# A nanobody against a bacterial GNAT acetyltransferase

The nanobody covered a patch of strands and neighbouring loops on a bacterial GNAT-family acetyltransferase, where exposed hydrophobic side chains lay among glutamates and arginines. The structures were models, so every effect on binding described here is a prediction.

Target sequence: MNYTLTTIRDSPHLRAQLGPLDNEGWPPFMTNDPVADKHWPFLCETLPQYQLMLSNKENQVIAAGYTVPLYWDGTIEGLPESWEDALIQGTTPHQNRKPNTLSALAIVIRPSFRGQKLSTQIVQGMRALAQHYGYTSLIAPVRPSLKSRYPLIPMEDYIRWTREDGLPFDPWMRVHARLGARILKVAPRSMVIPGTVQDWERWSGMKLPQSGAYIIPEALVPLELSHERNEGIYIEPNVWMQHQIS

Starting nanobody: QVQLQESGGGLVQAGSSLRLACAATGSISSFILVGWYRQAPGKQRGMVAIILRYDYTFYADSVKGRFTISRDNAKNTVYLQMNSLKPEDTATYYCHALDTTTTGGRLRLRDYWGQGTQVTVSS

A model of the two together, with the target as the first chain:
């Protein structure tokens, strides 16, 4: 199958397909991150050259890759604290700092096209994009693909799980590792998603009749719910991984 | 109207211990998370330690095994016990809290920051 890799800047006529694609590509609670609500609209508007799309011969967008440029000093201490921080840094002007690093933010695959290694193609596209702009690194706050099956295992422990060949246990982390990325650190509060009890019942498809910790479909860690406060709080950890570009 | 006030900073020799305290005017047990951040001259402010509503804790790699975050809900105070201090720990330490708020009938997040306390570790 021949798919075309392009950007919003180069193929603006495809941009309108991204909204529907994003809605299909994420768990319902993930699209309700307040930081994303505030900053995501500027991503495609102000940074169209950094947003990748794969299209088929029918001009259907089947996958997208979202990135931001930012400055990084190359140290673990200097990494963005979180996915949310990377989004804010990339969409907010920085005084006196020329970008030298590309940060991945998201890869979304149309459900009917999953299983064709399109995520790997998008990562390779992001690496090429970083090289095109002369950046030294591509960093990614990786959402490990099987972590939701082990929601009670701390992320710091989960990332140390390996296969006999020494590669990460997690398939998505392993794809990054095979492309040359290395694990840098866990970002323990990468996204914070608040909602009422009713919001969380709607987003999860579950009845949540008492306060406590819940295992929610596709969540990497438990949801903490309080009926007294009428709120559920989900704090997602991610894993910073680095691809060396130059 | 949440206010955070840090105390316990100072000048110490390498290898010494300090205990920082952050007193809050609201109920500290209701915050989504409370934590300590630090900023050295010329660097970005970075996370040192956080404690979540159910006492899950997370630490920066540079302080693991040396620093311990804890809280006393009865005193509305969060502590950072800092052992085996190094010159690299020299920074202004800030207390941070995250909680929910309602804006326009919608549930939102609100950050609260203290004014900071200086820790200086001499070699």
């Amino acid at each position: 199958m021949n798919y075309t890799l392009t950007t919003i800047r180069d193929s603006p006529h495809l941009r309108a397909q991204l909204g529907p694609l994003d809605n299909e590509g994420w768990p319902p609670f993930m699209t309700n991150d307040p930081v994303a609500d505030k900053h995501w609209p500027f991503l495609c508007e102000t940074l169209p050259q950094y947003q990748l799309m794969l299209s088929n011969k029918e001009n259907q967008v089947i996958a997208a890759g979202y990135t931001v440029p930012l400055y990084w000093d190359g140290t673990i201490e200097g990494l963005p604290e979180s996915w949310e921080d990377a989004l804010i840094q990339g969409t907010t002007p920085h005084q006196n700092r020329k970008p030298n690093t590309l940060s991945a933010l998201a890869i979304v695959i149309r459900p009917s096209f999953r299983g064709q290694k399109l995520s790997t193609q998008i990562v390779q596209g992001m690496r090429a994009l970083a090289q095109h702009y002369g950046y030294t690194s591509l960093i990614a706050p990786v959402r490990p693909s099987l972590k939701s099956r082990y929601p009670l295992i701390p992320m710091e422990d989960y990332i140390r799980w390996t296969r006999e060949d020494g590669l990460p246990f997690d398939p998505w982390m392993r794809v990054h590792a095979r492309l040359g990325a290395r694990i840098l650190k866990v970002a323990p509060r990468s996204m914070v998603i608040p909602g009422t009890v009713q919001d969380w019942e709607r987003w999860s498809g579950m009845k949540l009749p008492q306060s406590g910790a819940y295992i929610i479909p596709e969540a990497l860690v438990p949801l903490e719910l309080s009926h007294e406060r009428n709120e559920g709080i989900y704090i997602e950890p991610n894993v910073w991984m680095q691809h060396q570009i130059s | 109207q949440v206010q955070l006030q840090e105390s316990g900073g100072g000048l110490v020799q390498a290898g010494s211990s300090l205990r920082l305290a952050c007193a809050a005017t609201g109920s500290i047990s209701s915050f989504i998370l409370v934590g300590w951040y630090r900023q050295a001259p010329g660097k970005q402010r970075g996370m040192v330690a956080i404690i979540l509503r159910y006492d899950y804790t997370f630490y920066a790699d540079s302080v693991k095994g040396r620093f311990t975050i804890s809280r006393d809900n009865a005193k509305n105070t969060v502590y950072l016990q800092m052992n085996s201090l190094k010159p690299e720990d020299t920074a202004t330490y800030y207390c941070h809290a995250l909680d929910t708020t309602t804006t326009g009938g919608r549930l939102r997040l609100r950050d609260y920051w203290g004014q900071g306390t200086q820790v200086t570790v001499s070699s």

Residues are numbered sequentially along each chain, without an antibody numbering scheme. Each round made one nanobody mutation in the best design so far.

## Round 1: L98P

L98P replaced a CDR3 leucine that rested against the target's Val192. The variant's predicted binding was weaker than that of the starting design, which stayed in place. The nanobody docked differently, and the proline made no lasting contact. It probably both removed a hydrophobic contact and constrained the loop's backbone.

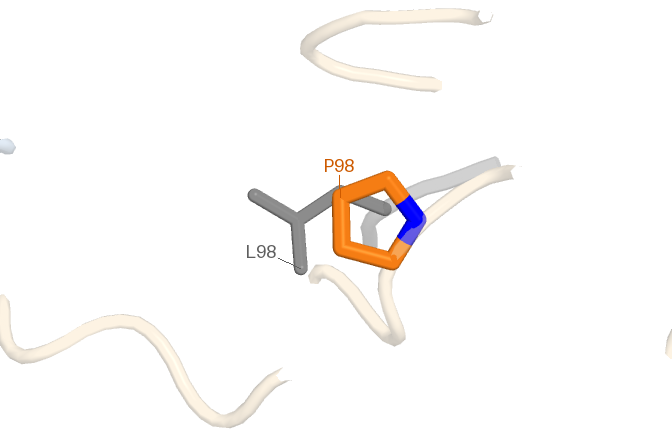
L98P, with the earlier binder laid onto the new pose; old side chains are gray, new ones orange and target residues blue, though none is close enough to appear here. The close-ups each come from a single predicted structure, whose polar contacts are dashed; some don't hold up in repeat predictions, and the text doesn't count them.

## Round 2: T100N

Thr100 in CDR3 hydrogen-bonded to the target's Arg229 and Glu231 and lay against the latter. With T100N, predicted binding came out far weaker, and the mutation was dropped. No reliable pose emerged. Asparagine can also form hydrogen bonds, but its amide may have had the wrong reach and shape.

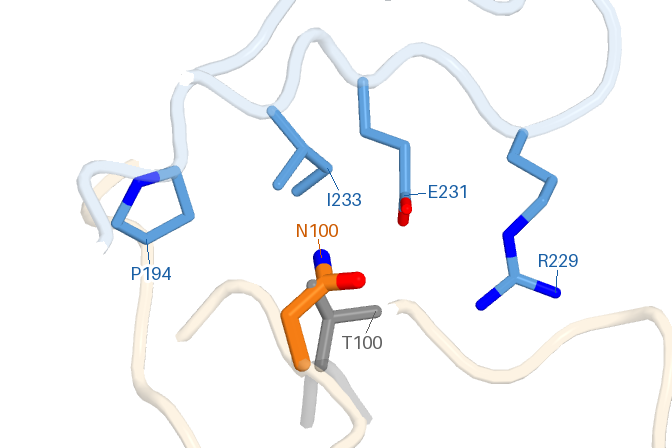
T100N laid onto the earlier pose, near target residues Pro194, Arg229, Glu231 and Ile233.

## Round 3: T100S

T100S kept the hydroxyl at the same site beside the target's Arg229 and Glu231 but removed the methyl group. The computed verdict was strongly detrimental, so threonine stayed. Again the nanobody could not be placed with confidence. A hydroxyl alone seemed insufficient; threonine's branching may have oriented it or steadied the loop.

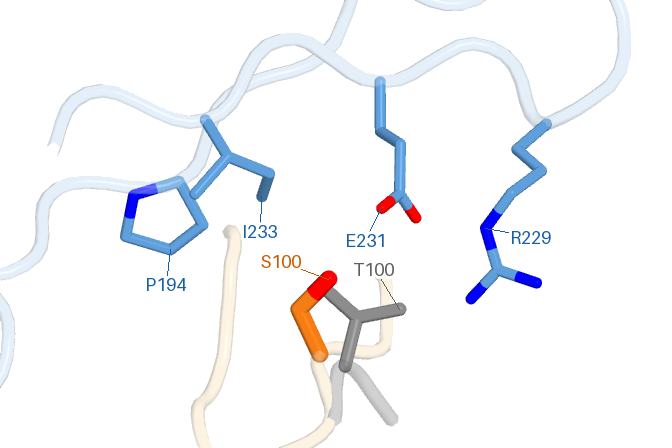
T100S laid onto the earlier pose, near target residues Pro194, Arg229, Glu231 and Ile233.

## Round 4: R108D

R108D reversed the charge of a CDR3 residue that only grazed the target's Pro34 and Asp37. The predicted effect was favorable, and this became the best design so far. Asp108 formed a salt bridge with the target's Lys38, which an arginine would presumably have repelled. Elsewhere, the nanobody's Ile32, Met47 and Leu107 gained contacts with Val192, Glu81 and Thr196 respectively, while Thr100 lost its hydrogen bond to Arg229.

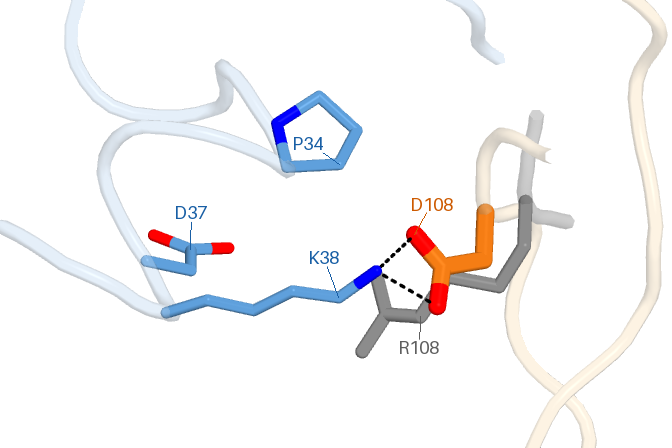
R108D beside target residues Pro34, Asp37 and Lys38.

## Round 5: Y54Q

Y54Q exchanged a CDR2 tyrosine lying against the target's Glu224 for glutamine. The modelled complex was likely much looser than with the best design so far, and the mutation was discarded. There was no trustworthy pose to inspect, so I can only suggest that the long, flexible amide substituted poorly for that packing.

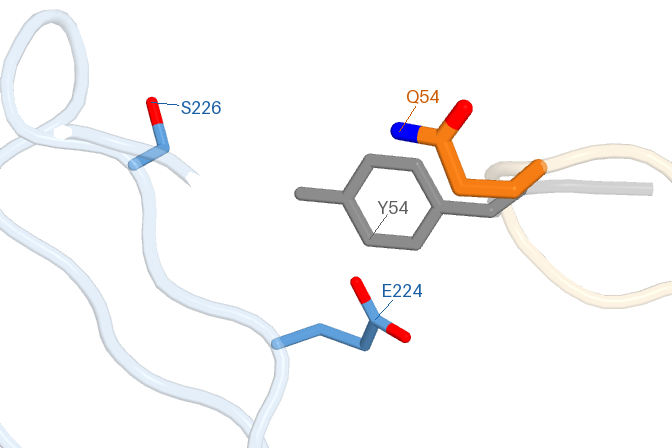
Y54Q laid onto the earlier pose, near target residues Glu224 and Ser226.

## Round 6: T100H

T100H put an imidazole in place of the threonine, which still touched and hydrogen-bonded to the target's Glu231. This variant's predicted binding was far weaker than that of the R108D design, which was retained. The nanobody adopted another pose, with the histidine against the target's Arg189. The ring probably could not reproduce threonine's compact fit.

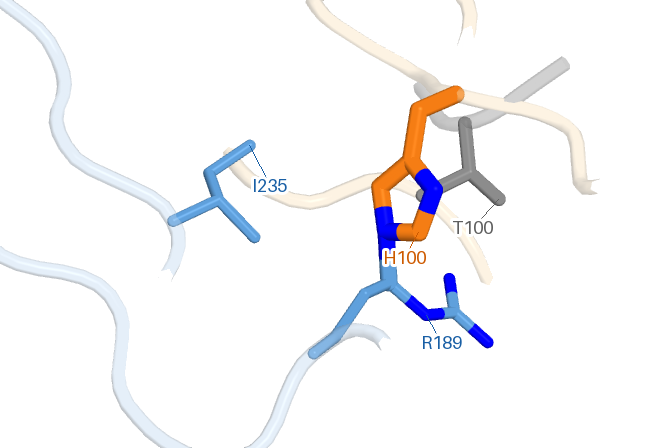
T100H with target residues Arg189 and Ile235, the earlier binder laid onto the new pose.

## Round 7: L52F

Leu52 in CDR2 sat against the target's Ile235. With L52F, predicted binding came out stronger, and the mutation was carried forward alongside R108D. Phenylalanine kept the same partner, plausibly covering that hydrophobic surface more fully. The nanobody's Ile32 also settled against Ile235, and its Phe58 against Glu156 and Val186, while the contacts of Ile32 with Val192 and Met47 with Glu81 disappeared.

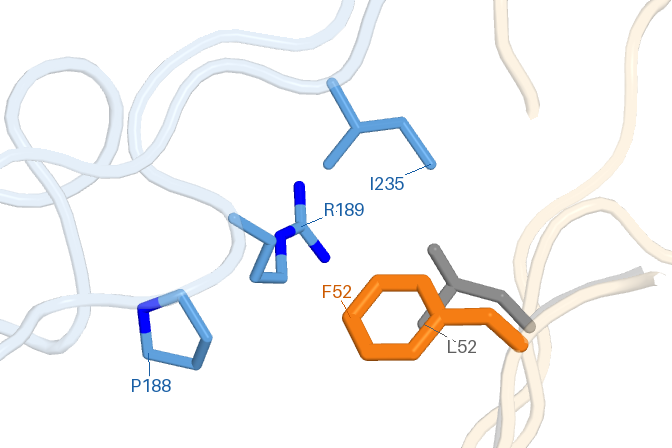
L52F beside target residues Pro188, Arg189 and Ile235.

## Round 8: D108F

D108F replaced the aspartate paired with the target's Lys38 by an aromatic ring. The change was predicted to be detrimental, so aspartate remained. Phenylalanine found no stable partner; around the target's Glu231, Leu107 gained packing and Thr100 lost it. Together with round 4, this suggested that the negative charge helped, beyond simply removing the arginine.

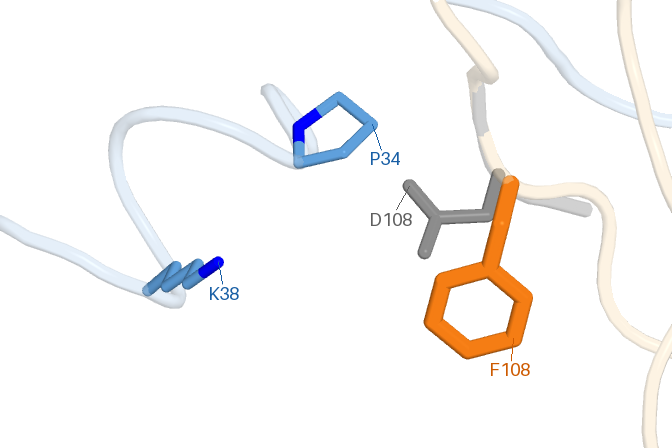
D108F beside target residues Pro34 and Lys38.

## Round 9: T103V

T103V swapped a hydroxyl for a methyl at a CDR3 position with no persistent target contact. It had essentially no predicted effect and was not kept. Valine likewise stayed clear of the target, which probably explained the indifference. Thr100 lost its packing against the target's Glu231 without apparent cost.

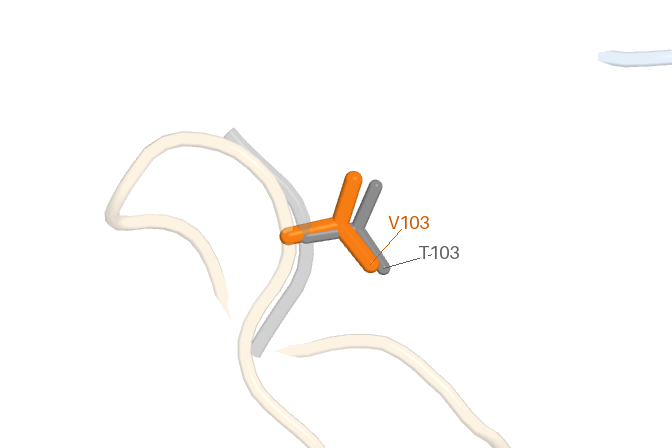
T103V, with no target residue close enough to be drawn.

## Round 10: T100A

T100A cut the threonine bonded to the target's Glu231 back to a methyl group. The computed complex was likely far looser than with the best design so far, and the mutation was rejected. The pose changed, leaving alanine just brushing the target's Arg189 and Ile235. Taken together, the substitutions here suggested a need for both the hydroxyl and the small branched shape.

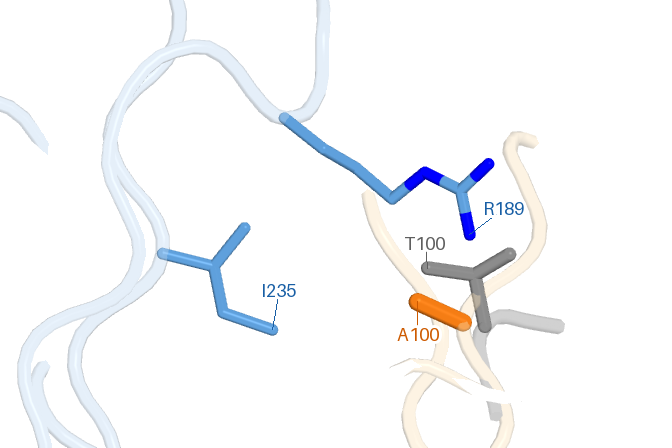
T100A with target residues Arg189 and Ile235, the earlier binder laid onto the new pose.

## Round 11: S30D

S30D added a negative charge in CDR1, where serine lightly touched the target's Arg229. The variant's predicted binding was on par with that of the best design so far, so serine stayed. Aspartate did form a salt bridge with Arg229, while Leu107 lost contact with the target's Thr196. The ion pair may have gained little over leaving both charges in water.

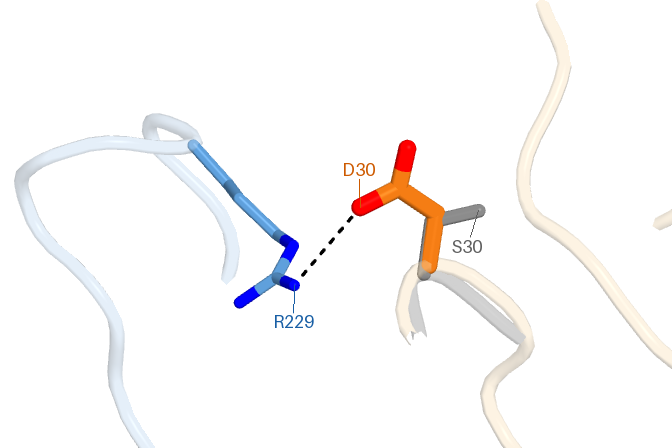
S30D beside the target's Arg229.

## Round 12: Y54T

Y54T placed a small branched residue where tyrosine met the target's Glu224. Predicted binding came out stronger, and the mutation joined R108D and L52F. Threonine kept the Glu224 contact, although Thr100 no longer packed against Glu231. The ring was therefore dispensable. Perhaps threonine and tyrosine both offered a firmer shape than glutamine, but the contacts did not explain threonine's advantage.

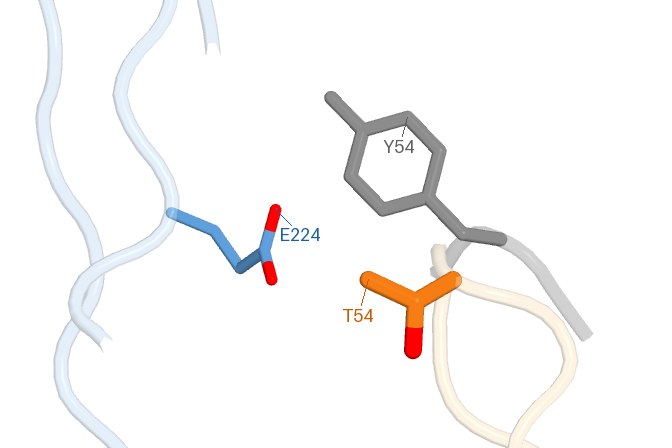
Y54T beside the target's Glu224.

## Round 13: L98D

L98D put a carboxylate in place of the leucine against the target's Val192. The computed verdict was severely detrimental, and leucine was retained. No convincing pose was found. Burying a charge against valine would be costly, and, like proline, aspartate probably could not supply leucine's hydrophobic contact.

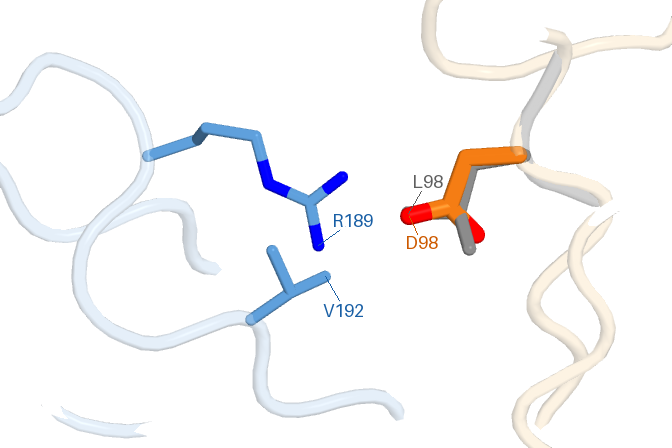
L98D laid onto the earlier pose, near target residues Arg189 and Val192.

## Round 14: L109T

L109T shortened a CDR3 side chain that lay across the target's Val192 and Pro194. The predicted effect was highly unfavorable, so the mutation was dropped. The pose shifted and threonine held no lasting contact, although the nanobody's Ile32 now reached Val192. Threonine was probably too short and polar to cover this patch.

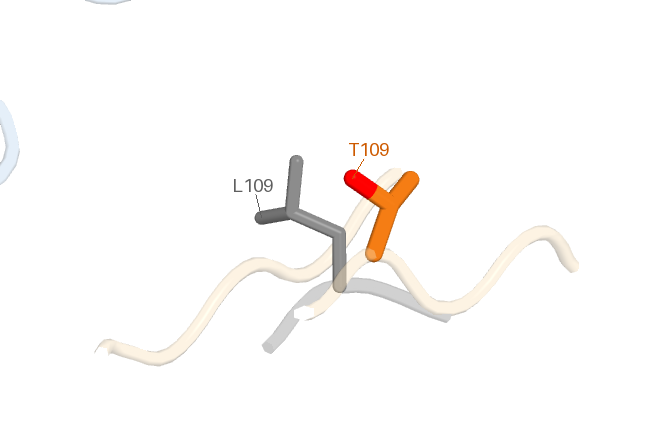
L109T, with the earlier binder laid onto the new pose and no target residue close enough to be drawn.

## Round 15: S29E

S29E introduced glutamate at a CDR1 serine that skimmed the target's Arg229. The modelled complex was likely no different in strength, and the best design so far stood. Glutamate made no consistent contact, presumably remaining in solvent, and the nanobody's Arg38 lost its packing against the target's Glu77.

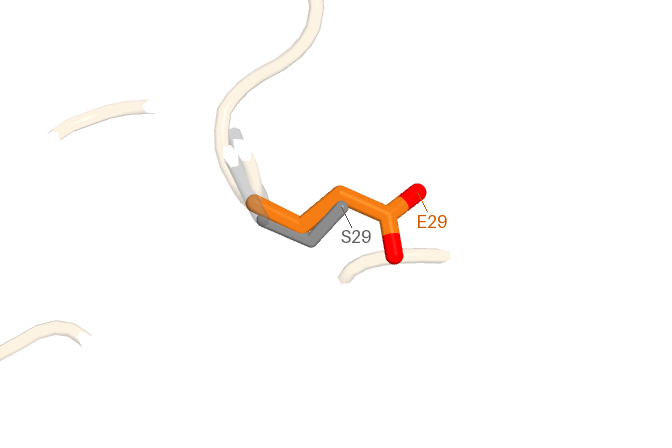
S29E, with no target residue close enough to be drawn.

## Round 16: I32L

I32L moved the branch point of a CDR1 side chain touching the target's Ile233 and Ile235. This variant's predicted binding was weaker, so isoleucine stayed. Leucine kept Ile233 but lost Ile235, suggesting that shape mattered as well as hydrophobicity. Elsewhere, Thr100 regained packing against the target's Glu231, and Arg53 lost its packing against Arg229.

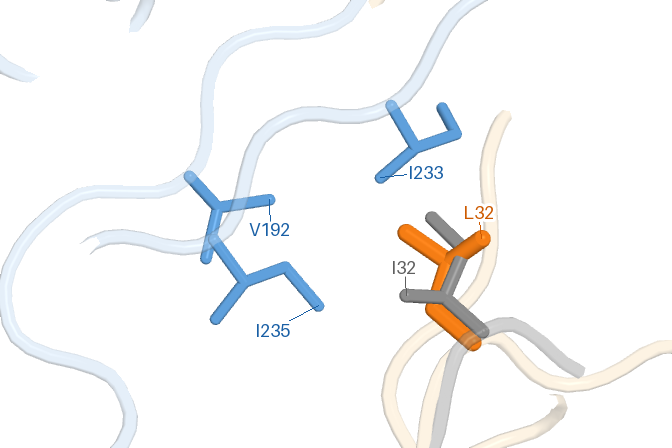
I32L beside target residues Val192, Ile233 and Ile235.

## The design with L52F, Y54T and R108D

The best design overall carried these three mutations. Its predicted binding was far stronger than that of the start, and its interface was modelled with confidence.

Final nanobody: QVQLQESGGGLVQAGSSLRLACAATGSISSFILVGWYRQAPGKQRGMVAIIFRTDYTFYADSVKGRFTISRDNAKNTVYLQMNSLKPEDTATYYCHALDTTTTGGRLDLRDYWGQGTQVTVSS

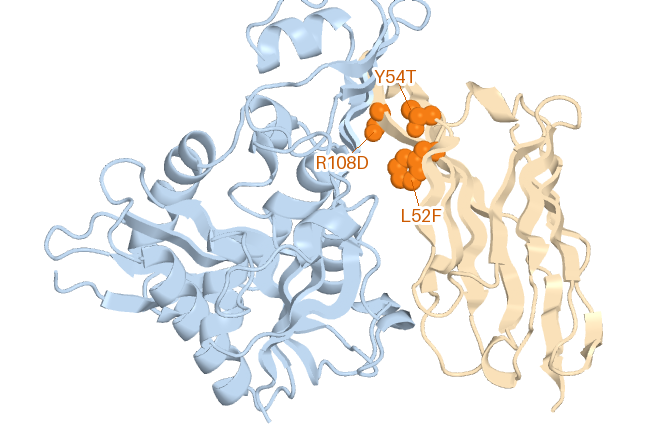
The final complex, with the target pale blue, the binder pale orange and the side chains changed by L52F, Y54T and R108D as orange spheres.

## What this target wants

The predictions favored well-fitted hydrophobic side chains over the target's strands: nanobody Leu98 and Leu109 on Val192, with Leu109 also covering Pro194; Ile32 across Ile233 and Ile235; and Phe52 on Ile235. They favored threonine at position 100, hydrogen-bonded to the target's Glu231, and at position 54, against Glu224. Aspartate was preferred at 108, near the target's Lys38, although that salt bridge was not among the final model's main contacts.

Other nanobody contacts went untested, including Arg53 with Glu231, Leu33 and Ile50 with Arg189, Phe58 with Pro188, and the framework's Tyr37, Arg38 and Gln44 with the target's stretch from Tyr71 to Glu81.

The predictions argued against proline or aspartate at 98, threonine at 109, glutamine at 54, leucine at 32, arginine or phenylalanine at 108, and every replacement tried for Thr100. Acidic residues at 29 or 30 and valine at 103 brought no expected gain, even where a new salt bridge formed.